A phenylalanine on a strand near the C-terminus marks the binding site on the target, the anaerobic ribonucleoside-triphosphate reductase-activating protein of Exiguobacterium. The binder is a nanobody. All structures and binding effects here are a model's informed guesses, not measurements.

Target sequence: MMRVLSVLDESVVDGPGVRTVIFTAGCPHRCPGCHNPESWNPRGGEEVTVESLLERVEASGWDGVTVSGGEPFLQPRELSRLVRGCKALGKNVWVYTGYTLEALEQLEDEQVKDVLDNADVLVDGKFVETLLDRSLRFRGSSNQRIIFLNKV

Starting nanobody: QVQLVESGGGLVQAGGSLRLSCAASGFTSSRLIMGWYRQAPGKQRELVAAITSNGLTFYGDSVKGRFTISRGNAKNTVYLQMNSLSVEDTAVYYCARLILVIVGDEPTLEPSYWGQGTQVTVSS

Predicted complex (target, then binder):
């Protein structure tokens, strides 16, 4: 079961092209100026099966899936299953996180490693209000990075 | 425990050769981009060579044709073969893990993790 705030069946602002976006519940970062402080509550949203999320991704038919919201890595087991399922459906997978790639690697958590091994792109870094830049594509603040995890 | 461990540095005469190696641990090997940087006294750290997970290579202009980067069979080890060394090649050589990021609208290789470095000294 994964706690999810919402699913946006199509978006053009959360990665390239048109994508299904899954907004996960729970966030430890508490960034000043956060656009969705409701996401901080780990009991927010609703519990859904990863299987039901995959059915929704398949039904929407887009080439890409973005997992964002609060902090997806608070639910690493479910995130790993979701990412693997989306990849099995042939989808391009983006994951947003308030951690850095380096911090995720230092956790030495097998589910976190599995997500990093299977996702295509990681957008890492906390939103930093003083670094807000509305001209940035797919990011809110200039400290955030778009990292290509899949082949180079 | 993410680690990059360099070896193979030392003293060599001008015109000579050295081979550096770097072993990576704690990274995902299938996506590992690795490279070498160097820093001479009083200078900025500069890219020497990089190799992508699929074997594409990049070289700094000052070493092109003299240095060769390669990847070991295990993919977690890279080598820097340095030939025709001159005193200008004297520096601390750092192994690095690189990531491909977007800066502005352009993809850029960015170092994200560094080794402790190994000294290369070329005597005249």
């Amino acid at each position: 079961m994964m706690r999810v705030l919402s699913v946006l069946d199509e978006s053009v602002v959360d990665g390239p092209g048109v994508r299904t976006v899954i907004f996960t519940a729970g966030c430890p970062h508490r960034c000043p100026g956060c656009h969705n402080p409701e996401s901080w509550n780990p009991r927010g949203g609703e519990e859904v099966t990863v299987e039901s999320l995959l059915e929704r991704v398949e039904a929407s038919g887009w080439d890409g899936v973005t997992v964002s919201g609060g902090e997806p890595f608070l639910q690493p087991r479910e995130l790993s299953r979701l990412v693997r399922g989306c990849k099995a459906l042939g989808k391009n997978v983006w994951v947003y996180t308030g951690y850095t790639l380096e911090a995720l690697e230092q956790l030495e958590d097998e589910q976190v490693k599995d997500v990093l091994d299977n996702a295509d792109v990681l957008v890492d870094g906390k939103f930093v209000e003083t670094l807000l830049d509305r001209s940035l594509r797919f990011r809110g603040s200039s400290n955030q990075r778009i990292i290509f995890l899949n082949k180079v | 425990q993410v680690q990059l461990v360099e070896s193979g540095g030392g003293l060599v005469q001008a015109g000579g050769s050295l081979r550096l190696s770097c072993a990576a641990s704690g990274f995902t090997s299938s996506r590992l981009i690795m490279g070498w940087y160097r820093q001479a006294p009083g200078k900025q750290r500069e890219l020497v060579a990089a190799i992508t997970s699929n074997g594409l290579t990049f070289y700094g202009d000052s070493v092109k044709g003299r240095f060769t980067i390669s990847r070991g069979n295990a993919k977690n080890t890279v080598y820097l073969q340095m030939n025709s060394l001159s005193v200008e090649d004297t520096a601390v050589y750092y192994c690095a893990r690189l990531i491909l990021v977007i800066v502005g609208d352009e993809p850029t290789l960015e170092p994200s993790y560094w080794g402790q470095g190994t000294q290369v000294t070329v005597s005249s």

Numbering is sequential along each chain. Initially, Leu100 and Ile102 of the binder's CDR3 loop pair backbones with target Phe148 and Ile146, while CDR1 meets target Asp117 and CDR2 reaches the target's last residue, Val152. Each variant mutates the best binder so far, called the parent.

Could Leu100Asn/Ser112Arg cost the binder some of its predicted grip?

Prediction: Yes, the grip loosens. Binder Leu100 rests against target Phe148 and Val152, and Ser112 grazes target Glu102, but the variant cannot be placed reliably. A polar asparagine plausibly suits that hydrophobic patch poorly, though either mutation could be responsible.

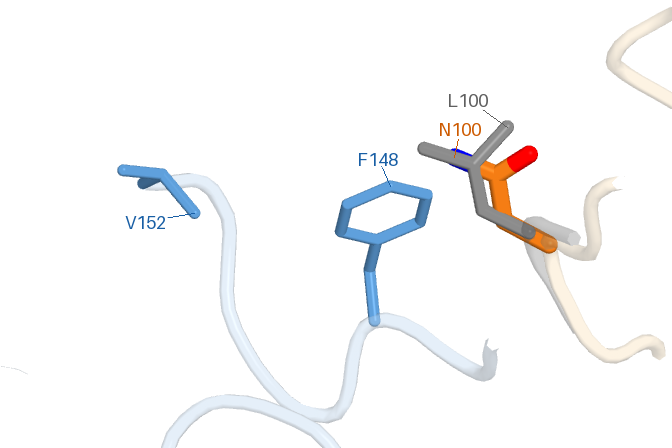
Leu100Asn is shown beside target Phe148 and Val152, with the old side chain gray, the new one orange and target residues blue. Only one of the repeated predictions is pictured each time, with dashes for its possible hydrogen bonds; a bond that most other predictions lack is treated as absent in the text.

Relative to the parent, would Leu100Phe/Ser112His be expected to raise or lower binding?

Prediction: Lower it, most likely. The same CDR3 positions change, and again no dependable pose emerges. Phenylalanine keeps binder position 100 hydrophobic, so its bulk or the histidine at 112 may be the difficulty.

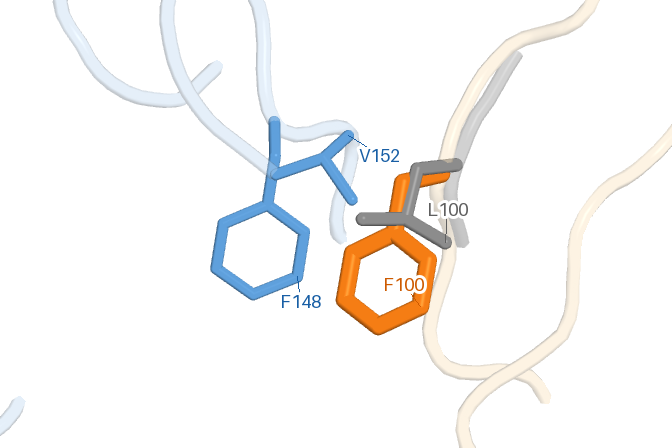
Leu100Phe is shown with target Phe148 and Val152.

What happens to modelled binding when the binder carries Asn54Ser/Val103Leu?

Prediction: Binding probably improves, and this variant becomes the parent. In CDR2, Asn54 hydrogen-bonds to the backbone of target Val152, whereas serine makes no lasting contact. Neither residue at CDR3 position 103 steadily engages the target, so the contacts leave the gain unexplained.

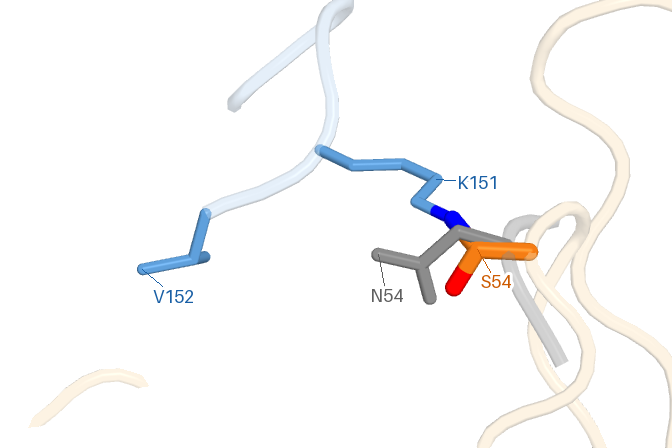
Asn54Ser appears with target Lys151 and Val152.

Could Thr52Phe/Leu100Met weaken the binder's predicted hold?

Prediction: Yes, the hold weakens. Methionine keeps leucine's backbone bond and packing with target Phe148, and CDR2 position 52 has no stable contact before or after. However, binder Val101 loses its packing against target Ile147, suggesting that the paired strands fit less well.

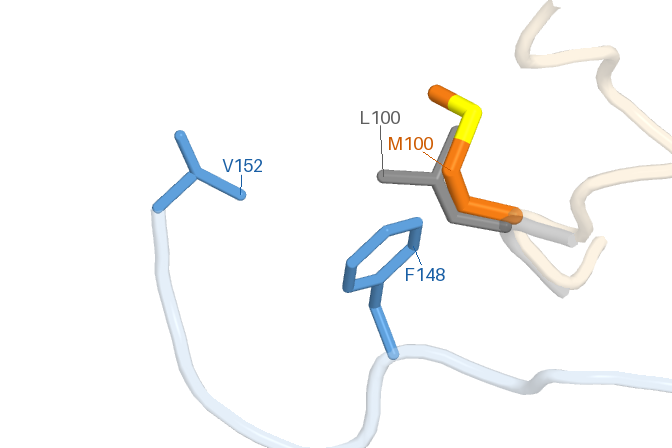
Leu100Met is drawn with target Phe148 and Val152.

Would Ser54Asn/Glu106Arg be expected to raise or lower binding?

Prediction: Lower it, most likely. The restored asparagine only brushes target Val152, and CDR3 position 106 finds no regular partner with either charge. Framework Val2 gains packing against target Glu105, so the contacts offer no clear reason for the decline.

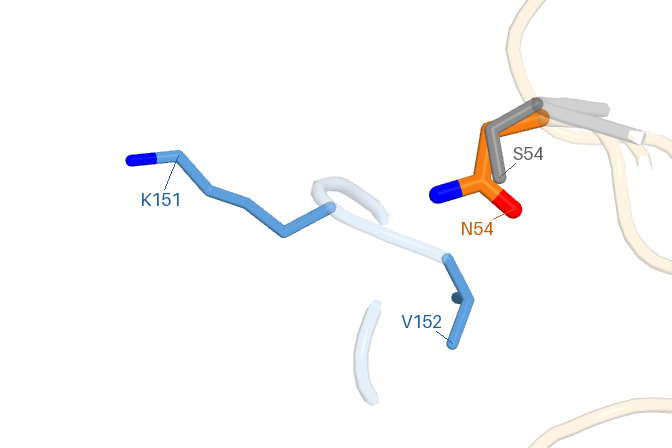
Ser54Asn is shown with target Lys151 and Val152.

What happens to predicted binding with Ile102Leu/Tyr113Asn?

Prediction: Binding probably stays level, and the parent is kept. Leu102 preserves the backbone bond to target Ile146 and the packing against Ile146 and Phe148. At the end of CDR3, Tyr113 leans on target Glu102 and bonds to its backbone, while asparagine merely skims target Glu102 and Glu105. New packing of binder Pro107 against target Phe148 may compensate.

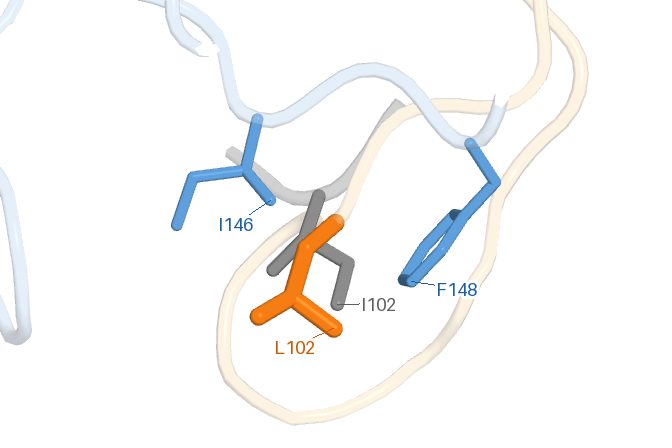
Ile102Leu appears with target Ile146 and Phe148.

Could Val101Leu/Ile102Val cost the binder some of its computed grip?

Prediction: Yes, the grip loosens. Leu101 retains valine's contacts with target Arg145 and Ile147. The shorter Val102 keeps its backbone bond and still meets target Phe148, but stops packing against Ile146, perhaps for lack of reach. Binder Glu110 also loses its salt bridge to target Arg145, and Tyr113 its bond to target Glu102.

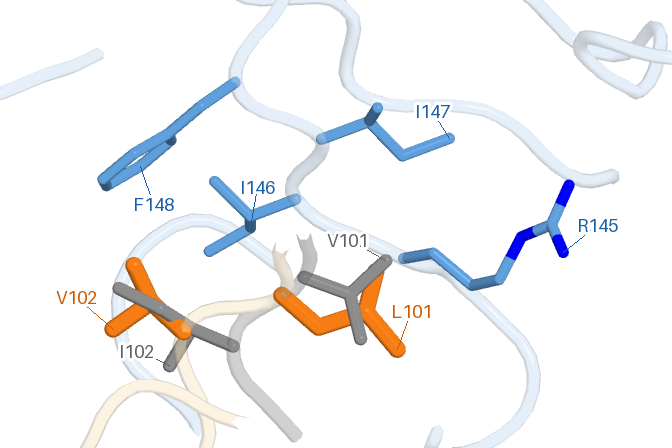
Ile102Val and Val101Leu are shown with target Arg145, Ile146, Ile147 and Phe148.

Compared with the parent, would Ser30Tyr/Tyr113Asp be expected to raise or lower binding?

Prediction: Lower it sharply, most likely. In the parent, CDR1 Ser30 lightly touches target Asp117 and Tyr113 engages target Glu102; the variant's placement is uncertain. Aspartate may be repelled by the target's acidic helix, or tyrosine may crowd CDR1.

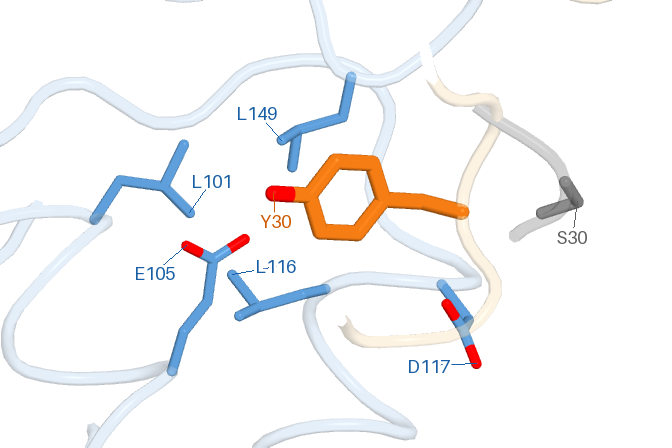
Ser30Tyr, with the variant laid onto the parent's pose, is shown with target Glu105, Leu116, Asp117 and Leu149.

What becomes of modelled binding when the binder carries Ser53Arg/Ser112Gln?

Prediction: Binding probably deteriorates. Ser53 in CDR2 just reaches target Lys151, and Ser112 sits against target Glu102. With both enlarged, no reliable pose is found. Repulsion between arginine and that lysine is one possible cause, and crowding at binder position 112 another.

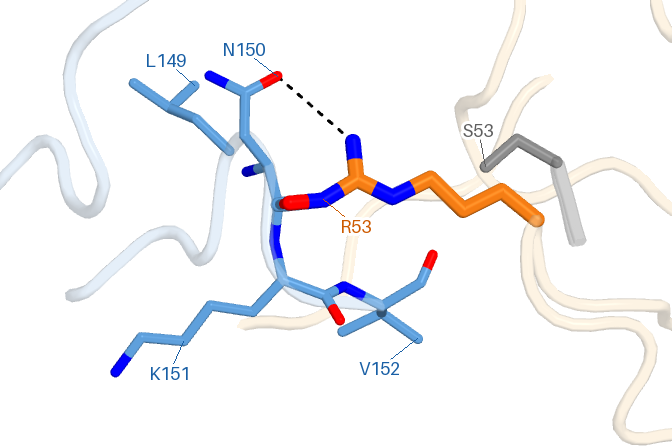
Ser53Arg is drawn with target Leu149, Asn150, Lys151 and Val152.

Could Asp105Asn/Pro107Leu loosen the binder's predicted grip?

Prediction: No, the grip tightens, and both mutations carry forward. In CDR3, Pro107 only grazes target Phe148, whereas leucine packs against it. Asn105 brushes target Ser135 and Leu136, where aspartate has no lasting contact, and the backbone of binder Gly104 gains a hydrogen bond to target Arg139. Better burial of the phenylalanine is a plausible reason, although neither mutation is tested alone.

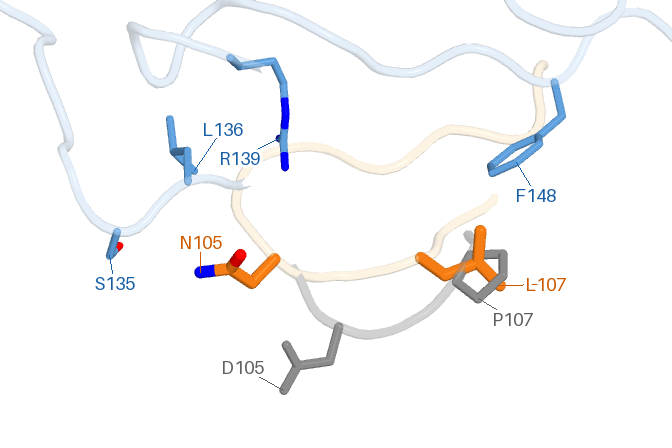
Pro107Leu and Asp105Asn appear with target Ser135, Leu136, Arg139 and Phe148.

Would Val101Leu/Gly104Tyr be expected to strengthen or weaken binding?

Prediction: Weaken it, most likely. Leu101 still meets target Ile147, while Tyr104 trades glycine's bond to target Arg139 for packing against Ser142. Binder Glu110 loses its bridge to target Arg145, and target Glu102 loses both the packing from binder Ser112 and the bond from Tyr113. Both Val101Leu variants shed the Glu110 bridge, hinting that leucine disturbs this part of CDR3.

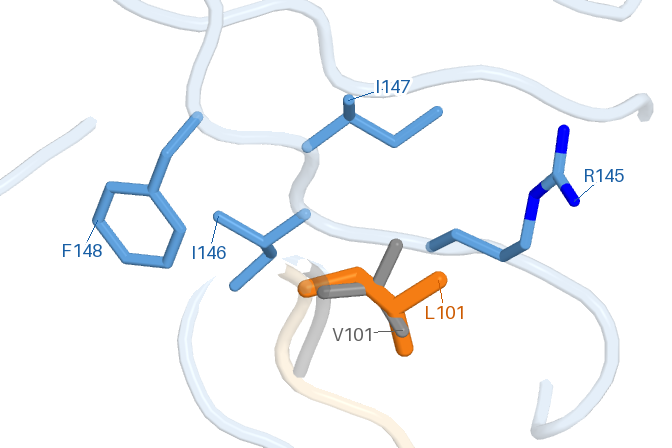
Val101Leu is shown with target Arg145, Ile146, Ile147 and Phe148.

What happens to computed binding with Thr28Lys/Leu107Phe?

Prediction: Binding probably deteriorates a great deal. Thr28 in CDR1 skims target Lys113 and Asp117, while lysine packs against Asp117 and forms a salt bridge with it. Phe107, like leucine, lies against target Phe148. These contacts do not explain the drop, and an added salt bridge evidently guarantees no gain.

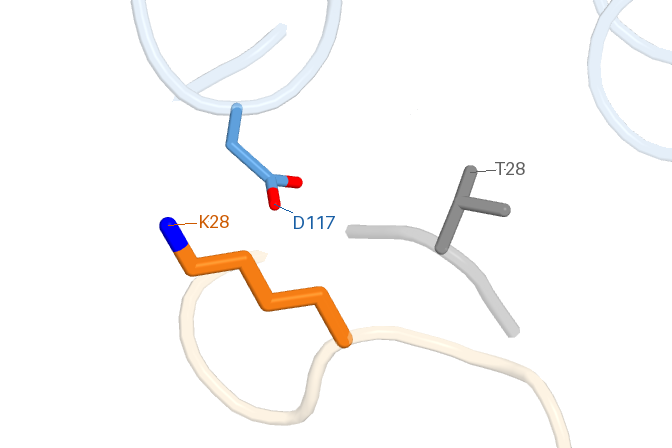
Thr28Lys is shown with target Asp117, with the parent laid onto the variant's pose.

Could Met34Leu/Ile99Leu cost the binder some of its modelled hold?

Prediction: No, the hold strengthens, and this variant becomes the parent. Leu99 in CDR3 meets target Leu101 and Ile147, as isoleucine does, and CDR1 position 34 stays without a stable contact. Elsewhere, binder Thr28 gains a hydrogen bond to target Lys113 and Ser53 pairs backbones with target Val152, though Tyr113 loses its bond to target Glu102. Subtle repacking may seat CDR1 and CDR2 better.

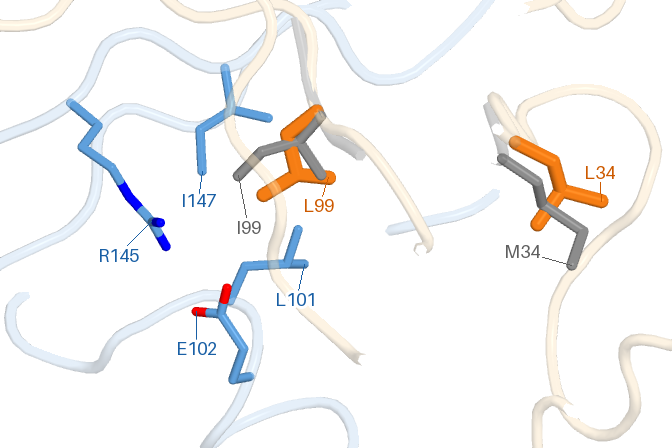
Ile99Leu and Met34Leu appear with target Leu101, Glu102, Arg145 and Ile147.

Relative to the parent, would Thr52Tyr/Glu110Asn be expected to raise or lower binding?

Prediction: Lower it, most likely. Binder Thr52 nestles against target Val152, which tyrosine hardly touches, and neutral Asn110 cannot keep the salt bridge to target Arg145. Either loss could matter. In CDR1, Thr28 releases target Lys113, and Arg31 exchanges its bridge to target Asp117 for packing and hydrogen bonds to the target backbone.

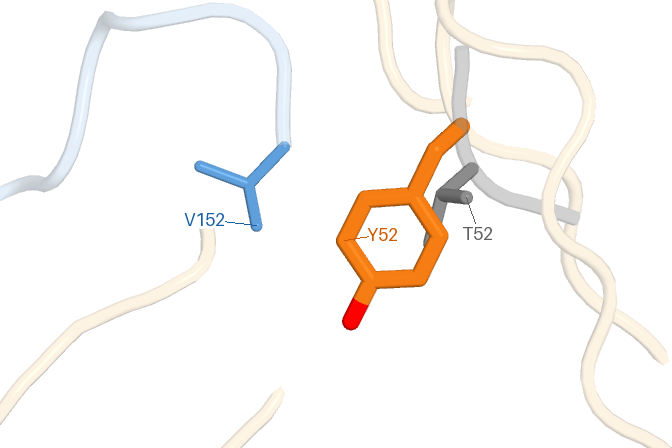
Thr52Tyr is drawn with target Val152.

What happens to predicted binding when the binder carries Phe58Glu/Leu98Ala?

Prediction: Binding probably deteriorates. Neither CDR2 position 58 nor CDR3 position 98 steadily contacts the target, before or after. Yet binder Thr28 loses its bond to target Lys113, Ser53 its pairing with target Val152, and Arg31 its bridge to target Asp117, though the arginine finds other contacts. The replaced hydrophobic residues may support the binding loops.

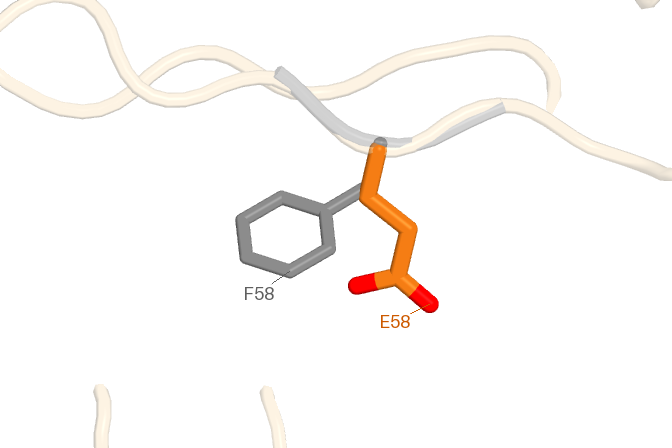
Phe58Glu is shown with no target residue close enough to draw.

Could Thr52Phe/Leu98Ala reduce the binder's computed grip?

Prediction: Yes, the grip loosens. Phe52 lies against target Lys151 instead of Val152, and binder Ile33 also loses Val152. The Thr28 bond to target Lys113 and the Arg31 bridge to target Asp117 disappear, while position 98 still lacks a stable contact. Every variant with an aromatic residue at 52 or alanine at 98 fares worse, though neither change is isolated.

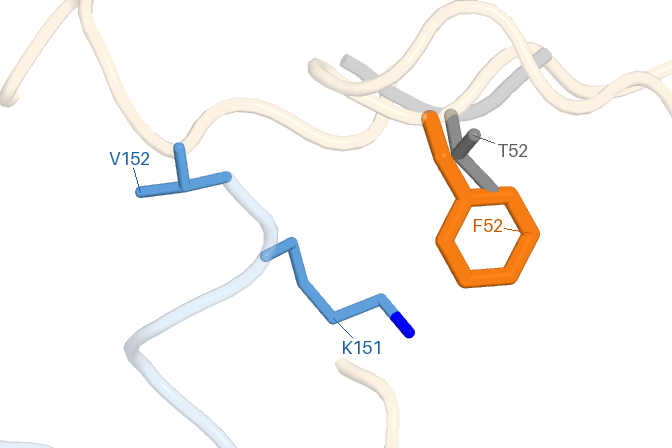
Thr52Phe appears with target Lys151 and Val152.

Would Leu56Gly/Glu110Asn be expected to raise or lower binding?

Prediction: Lower it, most likely. Asn110 only grazes target Arg145, and CDR2 position 56 has no steady contact either way. Binder Thr52 leaves target Val152, and Arg31 swaps its bridge to target Asp117 for bonds to the target backbone. Both Glu110Asn variants decline, suggesting that the negative charge is useful.

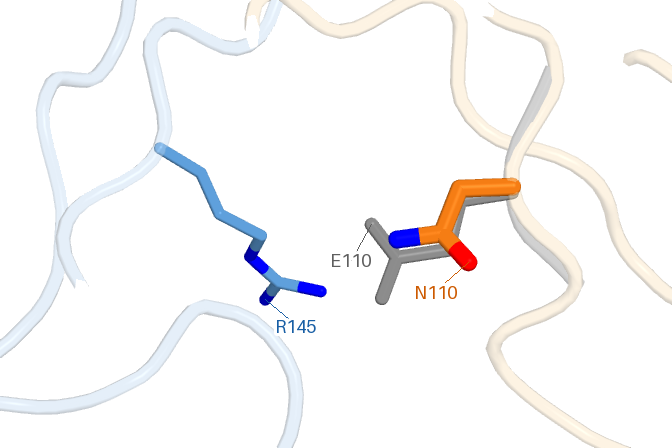
Glu110Asn is shown with target Arg145.

How does modelled binding respond to Ile33Val/Ser112Arg?

Prediction: It probably deteriorates severely. Arg112 keeps serine's packing against target Glu102 and adds salt bridges to Glu102 and Glu105, while binder Arg97 and Val101 also gain contacts. But the shorter Val33 loses target Val152, Thr28 its bond to target Lys113, and Arg31 both its bridge to target Asp117 and its packing against Leu149. The losses in CDR1 may outweigh the gains in CDR3.

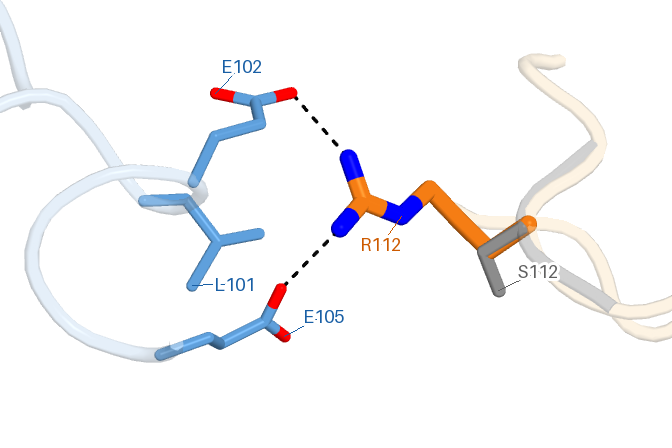
Ser112Arg is shown with target Leu101, Glu102 and Glu105, with the parent laid onto the variant's pose.

The best design overall combines Asn54Ser/Val103Leu, Asp105Asn/Pro107Leu and Met34Leu/Ile99Leu. It is predicted to bind far better than the starting nanobody, and its interface is modelled with moderate confidence.

Final nanobody: QVQLVESGGGLVQAGGSLRLSCAASGFTSSRLILGWYRQAPGKQRELVAAITSSGLTFYGDSVKGRFTISRGNAKNTVYLQMNSLSVEDTAVYYCARLLLVILGNELTLEPSYWGQGTQVTVSS

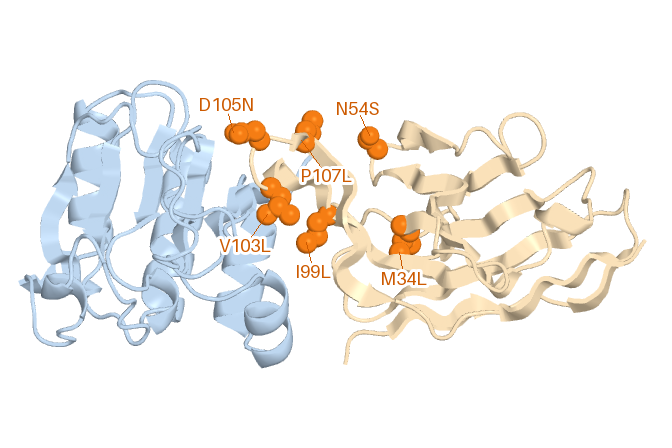
The whole final complex shows the target in pale blue and the binder in pale orange, with side chains that differ from the start as orange spheres.

For this target, the predictions favor a hydrophobic CDR3 strand paired with the backbone of target Ile146 and Phe148. Binder Leu100 and Leu107 cover that phenylalanine, and Leu99 and Val101 cover target Ile147. Binder position 102 appears to need the reach of isoleucine or leucine, while Gly104 offers its backbone to target Arg139.

Around this core, they favor matched charges: binder Glu110 with target Arg145, binder Arg97 with target Glu105, and binder Arg31 with target Glu105 and Asp117. Binder Thr28 hydrogen-bonds to target Lys113 and Asp117, and binder Ser112 and Tyr113 rest against target Glu102. Target Val152 is held by the binder's Ile33 and its small, polar Thr52, Ser53 and Ser54.

The predictions disfavor variants with aromatic residues at binder position 52, larger side chains at 101 or 112, the replacements tried for Leu100, aspartate at 113, or loss of Glu110 or Leu98. They also caution against gaining salt bridges while losing existing contacts. Because every mutation is tested with a partner, each single-position preference remains an inference.